The target was an MTH1187 family thiamine-binding protein from a Eubacteriaceae bacterium, possibly a single domain of it. The site was an acidic surface formed by helices and an adjoining loop.

Target sequence: MALVDLTMVGRKKGGGTSVSESVAIIQKVIDDSGLKNTLYPMSTVVEGDVEEIFDLVNDMRKALIDKGYTRIETSIRIQEDN

Starting antibody Fv: VH: EVQLVESGGGLVQPGGSLRLSCAASGFSLSDYGIHWVRQAPGKGLEWVAYINIGSDSIYYADSVKGRFTISADTSKNTAYLQMNSLRAEDTAVYYCARELEVNGNRKGALAYWGQGTLVTVSS VL: DIQMTQSPSSLSASVGDRVTITCRASQSNPPRLAWYQQKPGKAPKLLIYSATTLQSGVPSRFSGSRSGTDFTLTISSLQPEDFATYYCQQSKYVRNLTFGQGTKVEIK

The two are predicted to dock like this:
Amino acid sequence: MALVDLTMVGRKKGGGTSVSESVAIIQKVIDDSGLKNTLYPMSTVVEGDVEEIFDLVNDMRKALIDKGYTRIETSIRIQEDN
Amino acid sequence: EVQLVESGGGLVQPGGSLRLSCAASGFSLSDYGIHWVRQAPGKGLEWVAYINIGSDSIYYADSVKGRFTISADTSKNTAYLQMNSLRAEDTAVYYCARELEVNGNRKGALAYWGQGTLVTVSS
Amino acid sequence: DIQMTQSPSSLSASVGDRVTITCRASQSNPPRLAWYQQKPGKAPKLLIYSATTLQSGVPSRFSGSRSGTDFTLTISSLQPEDFATYYCQQSKYVRNLTFGQGTKVEIK
Repeated sequence: MALVDLTMVGRKKGGGTSVSESVAIIQKVIDDSGLKNTLYPMSTVVEGDVEEIFDLVNDMRKALIDKGYTRIETSIRIQEDN
Repeated sequence: EVQLVESGGGLVQPGGSLRLSCAASGFSLSDYGIHWVRQAPGKGLEWVAYINIGSDSIYYADSVKGRFTISADTSKNTAYLQMNSLRAEDTAVYYCARELEVNGNRKGALAYWGQGTLVTVSS
Repeated sequence: DIQMTQSPSSLSASVGDRVTITCRASQSNPPRLAWYQQKPGKAPKLLIYSATTLQSGVPSRFSGSRSGTDFTLTISSLQPEDFATYYCQQSKYVRNLTFGQGTKVEIK
């Protein structure tokens, strides 16, 4: 079981400073994952198995790629207790 | 006690419509997602649709997209499956089921099932 | 979509036998794999979720295991009430559930 602090932001060619669309896409993927999560102003905290977390992060980036985002910036901090 | 009771099944002609209901008790539909799963006579299980009002999520199997609409009424604690343009292959027992959640984690499994309601699509 | 191949499609066994049923997923993602028991005329009953976790109220003779994309349901000592059809089910997240074709466990 792990506690994860993550952010992911996507940018489109010519997209300017609007990151709210990419955050909404990402949060929907997180919500649909079924993992316990809380959106904070600077990040989203997620609880789950580490394997599930990495699968989620990969799906988040795929969701942005599918929507035409050309640059994706991701930050992950994982606290894993064994 | 968590309970789910399906209703609204019956005999319908091809091309017809039918509305199924899933009355929930022991939990709130605002807190949990509901699936519809069907089983044709003598066949296996097939997932049909999902709704979670809390996460504003609705999903359909490809076999029913454009013909079926899932909805829910939280004031009645009831989910619905509107089935239009019915075909012979839609003949099945239709179950509603609640997702399993453990410690805030939804597990992608179905722990609570209704008894099922039979839909027969026949001339 | 993840494809599930369940085997065998049926088997015959005696009370007391060890029974093994296998599902293979088409992808090696960490799965939310569940196992269900279904008796004629009844709704499915959840046995195992998250590949290996026993659902509350399910007898300990049922167990689940995983090796890569192969998932196994084992009944260590078959009881008369265990003659039923068994289904595996995988989901990507909370949606798009995919069921195996089923395994009918019959009395020998």

All structures and binding effects described here were predicted by a model, not measured in the laboratory. Numbering is sequential along each chain; H: and L: mark the antibody's heavy and light chains, and unprefixed residues belong to the target. Each step modified the parent, the best design up to that point.

## Step 1: H:Arg106

H:R106E sharply reduced predicted binding. In the parent, this CDR-H3 arginine hydrogen-bonded to the backbone of Asp31 and lay against Gly34, with which it shared a main-chain hydrogen bond. The variant could not be placed reliably. Glutamate reversed the charge near Asp31 and Asp32, so repulsion was a plausible cause.

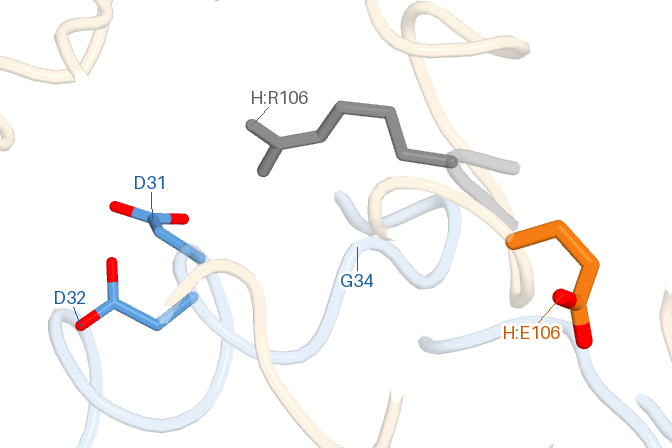
H:R106E overlaid on the parent's pose near Asp31, Asp32 and Gly34, with the old side chain gray, the new one orange and target residues blue. In every panel, a dashed line is a polar contact in that particular model; a bond that most other predictions lack is treated as absent in the text.

## Step 2: CDR-H2, H3, L1 and L3

With H:S57N + H:R106T + L:R32H + L:Y93S, computed binding went far down. L:Arg32 had formed a salt bridge with Glu52, and L:Tyr93 had rested against Asp32 and hydrogen-bonded to Asp59. Both arginines and the ring were removed together, so the loss could not be assigned to one replacement.

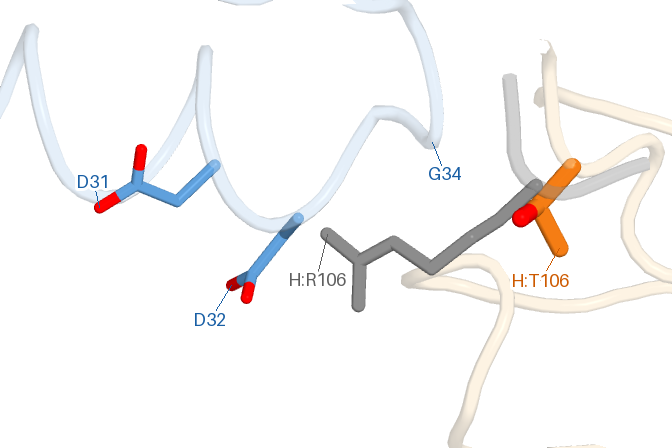
H:R106T beside Asp31, Asp32 and Gly34.

## Step 3: L:Lys92

L:K92N made the antibody much less likely to bind, by the model. The CDR-L3 lysine had paired with Asp55 and Asp59. Asparagine is shorter and neutral, and the lack of a dependable pose suggested that these salt bridges helped anchor the antibody.

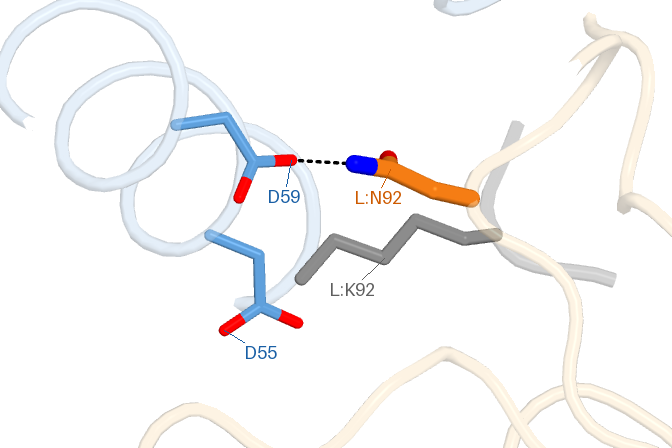
L:K92N with Asp55 and Asp59.

## Step 4: L:Arg32

Predicted affinity was lower with L:R32Y. Besides pairing with Glu52, this CDR-L1 arginine had hydrogen-bonded to the backbone of Ser33. Tyrosine can donate a hydrogen bond but offers no positive charge, which may explain why its binding mode was uncertain.

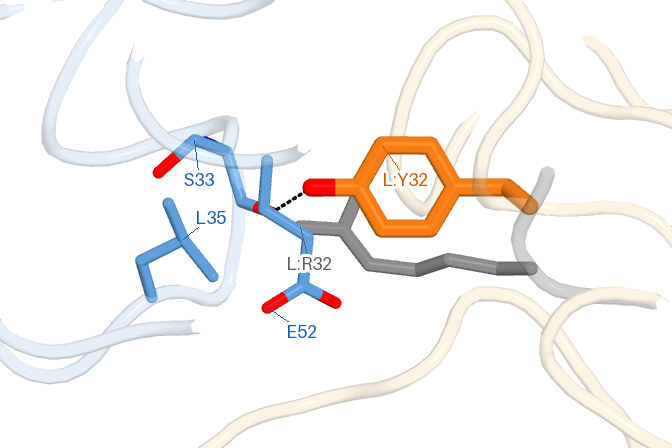
L:R32Y among Ser33, Leu35 and Glu52.

## Step 5: CDR-H2, H3 and L3

H:D56N + H:G104N + H:R106K + L:Y93G was inferior by the score. H:Asp56 had made no stable contact, and H:Gly104 had only grazed the Gly34–Lys36 loop. Lysine preserved the charge at H:106, while glycine removed the ring that had met Asp32 and Asp59. The complex was poorly defined, and whether lysine alone could replace arginine remained open.

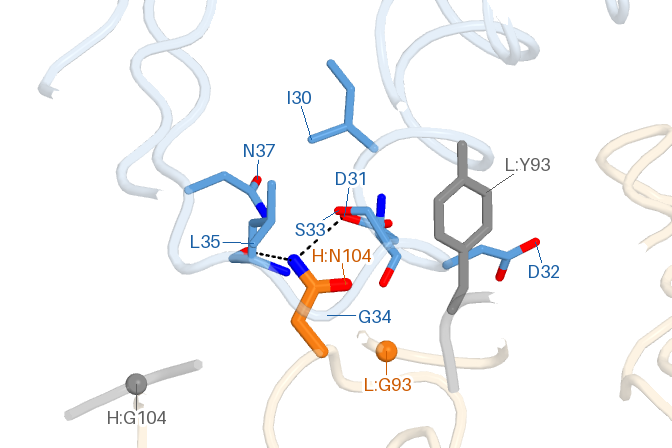
L:Y93G and H:G104N with the target stretch from Ile30 to Leu35, and Asn37.

## Step 6: CDR-H3, L1 and L3

Predicted binding fell steeply for H:N105Q + H:R106Y + L:N29S + L:V94P. H:Asn105 had hydrogen-bonded to the backbone of Lys36, and L:Val94 had made a main-chain hydrogen bond with Asp32. Proline lacks an amide hydrogen and restricts the backbone, so it may have disturbed that pairing, although H:Arg106 was lost too.

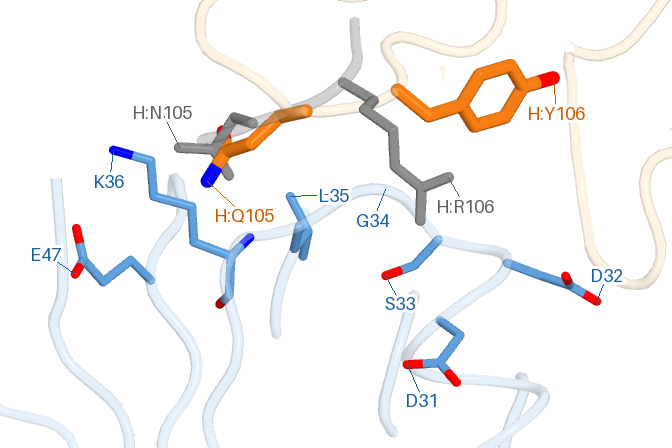
H:R106Y and H:N105Q near Asp31 through Lys36, and Glu47.

## Step 7: CDR-H3, L1 and L3

H:N103W + H:G104Q + L:P30W + L:Y93K gave much lower predicted affinity. L:Pro30 had sat against Glu51 and Asp55, while the heavy-chain positions had only skimmed the target loop. No reliable arrangement emerged. Crowding by the larger side chains or loss of the L:Tyr93 ring could have been responsible.

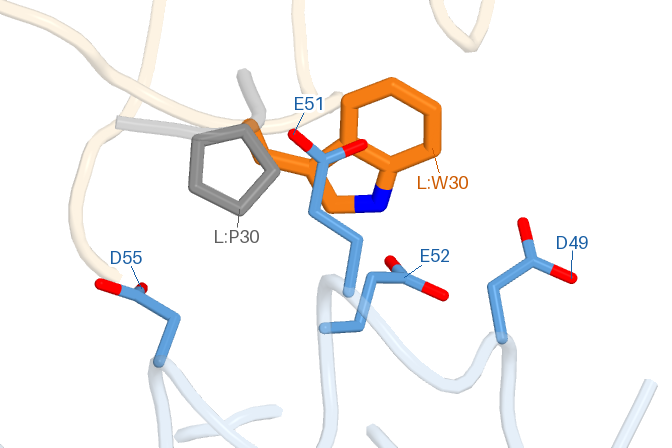
L:P30W superimposed on the parent's pose, with Asp49, Glu51, Glu52 and Asp55.

## Step 8: CDR-H2, L1 and L3

By the score, H:S57P + H:Y59K + L:N29G + L:Y93E was far inferior. It removed the hydroxyl-bearing side chains H:Tyr59 and L:Tyr93, hydrogen-bonded to Asp32 and Asp59 respectively. Glutamate at L:93 would also have faced those same acids, a likely but unisolated penalty.

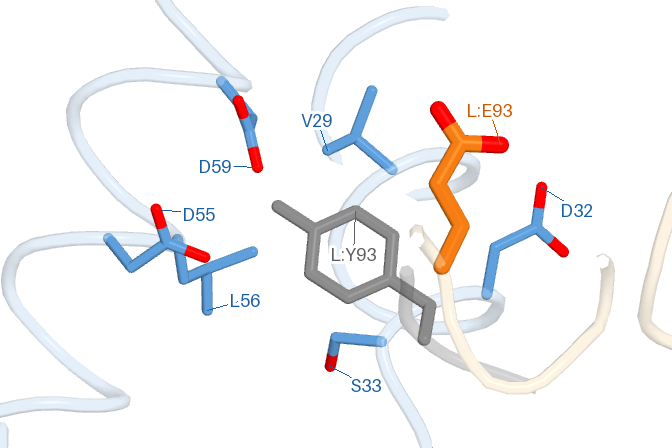
L:Y93E laid onto the parent's pose amid Val29, Asp32, Ser33, Asp55, Leu56 and Asp59.

## Step 9: H:Arg106

H:R106Y alone reduced predicted binding and left the pose unresolved. The decline was smaller than with glutamate. This fitted a preference for positive charge near Asp31 and Gly34, with a neutral ring costing less than an acid, though shape may also have mattered.

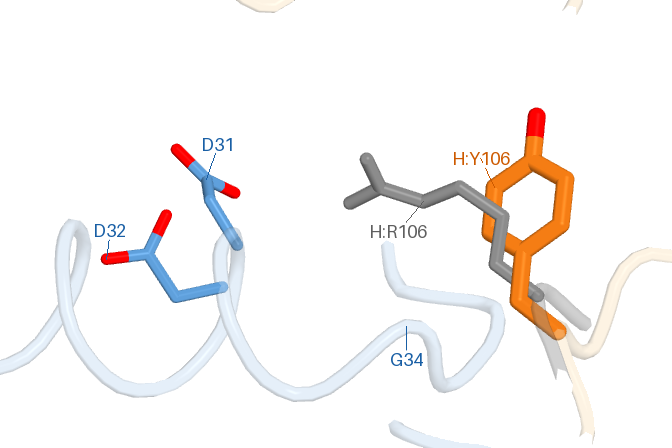
H:R106Y next to Asp31, Asp32 and Gly34.

## Step 10: CDR-H2, H3 and L1

Computed binding dropped heavily with H:S55A + H:R106Y + L:N29M + L:R32Y. Each arginine-to-tyrosine replacement had been unfavorable alone, and together they stripped positive charge from beside both Asp31 and Glu52. H:Ser55 and L:Asn29 had made little or no contact, but their part could not be excluded.

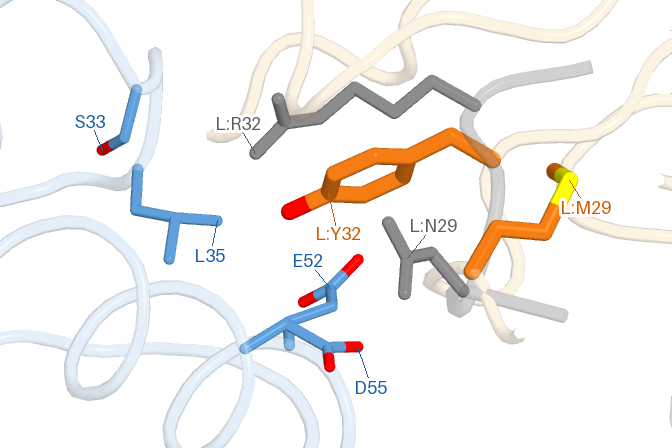
L:R32Y and L:N29M with Ser33, Leu35, Glu52 and Asp55.

## Step 11: CDR-H3, L1 and L3

H:E99V + H:K107Y + L:P31F + L:V94L improved predicted binding and became the parent. L:Phe31 lay against Glu51, Glu52 and Asp55, where proline had made no lasting contact. L:Leu94 retained valine's packing and main-chain bond with Asp32 and also reached Gly34. Neither heavy-chain position engaged the target steadily, before or after.

Meanwhile, H:Arg106 lost its bond to Asp31 and L:Pro30 its contact with Asp55. The added nonpolar packing may have outweighed these losses, but no replacement was tested separately.

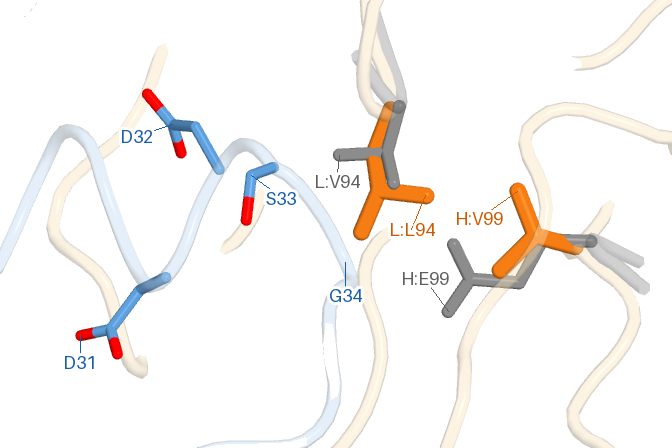
L:V94L and H:E99V, shown with Asp31, Asp32, Ser33 and Gly34.

## Step 12: CDR-H2, H3 and L3

The variant H:Y59G + H:R106P + L:K92R + L:L94F was far less likely to bind, by the model. Glycine could not supply the H:Tyr59 bond to Asp32, and proline may have disrupted the main-chain pairing with Gly34. With no trustworthy pose, the effects of arginine opposite Asp59 and phenylalanine opposite Asp32 remained unknown.

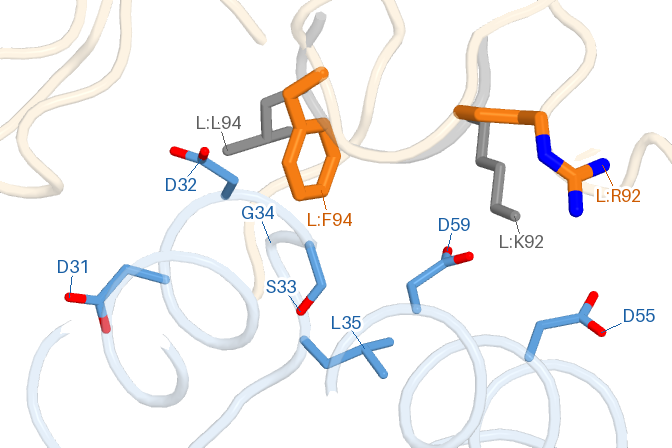
L:L94F and L:K92R overlaid on the parent's pose, with Asp31 through Leu35, Asp55 and Asp59.

## Step 13: CDR-H2, H3, L1 and L3

Predicted affinity was much lower for H:S55G + H:N105S + L:F31Y + L:L94Q. In this parent, H:Ser55 hydrogen-bonded to Asp32, which a glycine side chain cannot do. The replacements also shortened the residue bonded to Lys36 and made the packing residues L:31 and L:94 more polar. Any of these might have unsettled the complex.

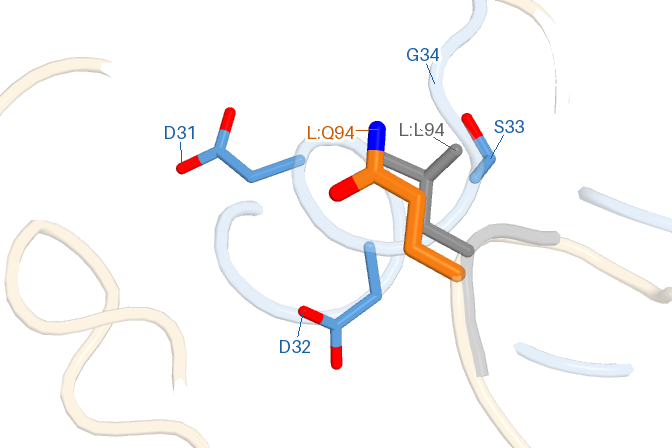
L:L94Q placed on the parent's pose beside Asp31, Asp32, Ser33 and Gly34.

## Step 14: CDR-H2, H3 and L1

H:S57G + H:N105Y + L:P30L + L:F31Y greatly reduced predicted binding. H:Ser57 had also been hydrogen-bonded to Asp32, whereas L:Pro30 only brushed Glu51. As in step 13, the variant combined L:F31Y with loss of a serine hydroxyl and of H:Asn105, so these candidate causes could not be separated.

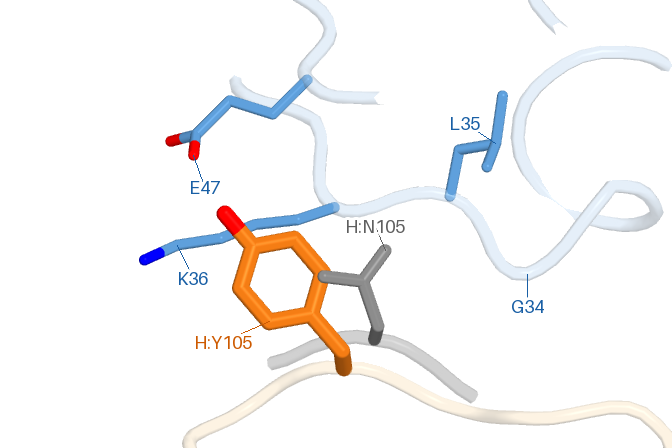
H:N105Y superimposed on the parent's pose near Gly34, Leu35, Lys36 and Glu47.

## Step 15: L:Arg95

Computed binding went up with L:R95Y, which was carried forward. This CDR-L3 arginine had formed a salt bridge with Asp32 at the start but scarcely reached it in the parent. Tyrosine settled against Asp32, suggesting that a well-seated ring was worth more than a loosely held charge. H:Asn103 gained a backbone hydrogen bond to Lys36, and L:Pro30 met Glu52, while L:Phe31 lost contact with Glu51 and Glu52.

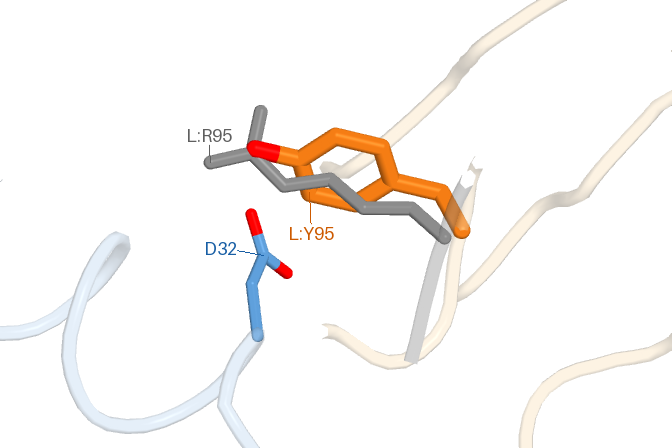
L:R95Y beside Asp32.

The best design overall carried H:E99V + H:K107Y + L:P31F + L:V94L + L:R95Y. Its predicted binding was greatly improved over the start, with moderate confidence in the modelled interface.

Final sequence: VH: EVQLVESGGGLVQPGGSLRLSCAASGFSLSDYGIHWVRQAPGKGLEWVAYINIGSDSIYYADSVKGRFTISADTSKNTAYLQMNSLRAEDTAVYYCARVLEVNGNRYGALAYWGQGTLVTVSS VL: DIQMTQSPSSLSASVGDRVTITCRASQSNPFRLAWYQQKPGKAPKLLIYSATTLQSGVPSRFSGSRSGTDFTLTISSLQPEDFATYYCQQSKYLYNLTFGQGTKVEIK

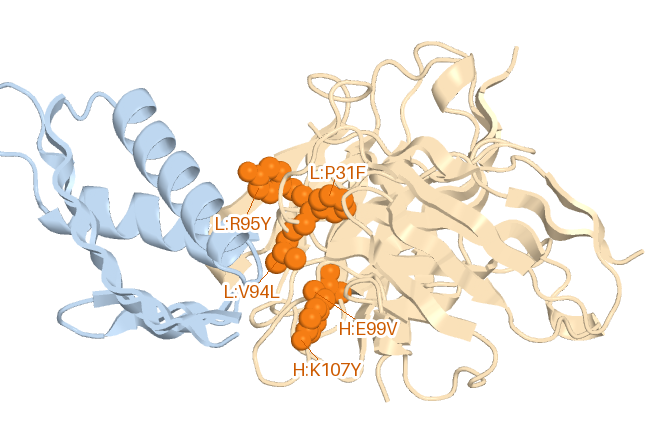
The final complex, with the target pale blue, the antibody pale orange and side chains differing from the start as orange spheres.

Overall, the predictions favored positive side chains at L:Lys92, facing Asp55 and Asp59, at L:Arg32, facing Glu52, and at H:Arg106, against Gly34. Single replacements supported each of these. Around Asp32, the favored design offered hydroxyls from H:Ser57 and H:Tyr59 and close packing from L:Leu94 and L:Tyr95. L:Tyr93 spanned Val29, Asp32, Ser33, Leu56 and Asp59, though it was never changed alone.

The model disfavored removing the anchoring charges and, especially, placing an acid at H:106. With less certainty, it argued against stripping the tyrosines and serines around Asp32, or introducing proline at H:106 or L:94, where the main chain bonded to the target.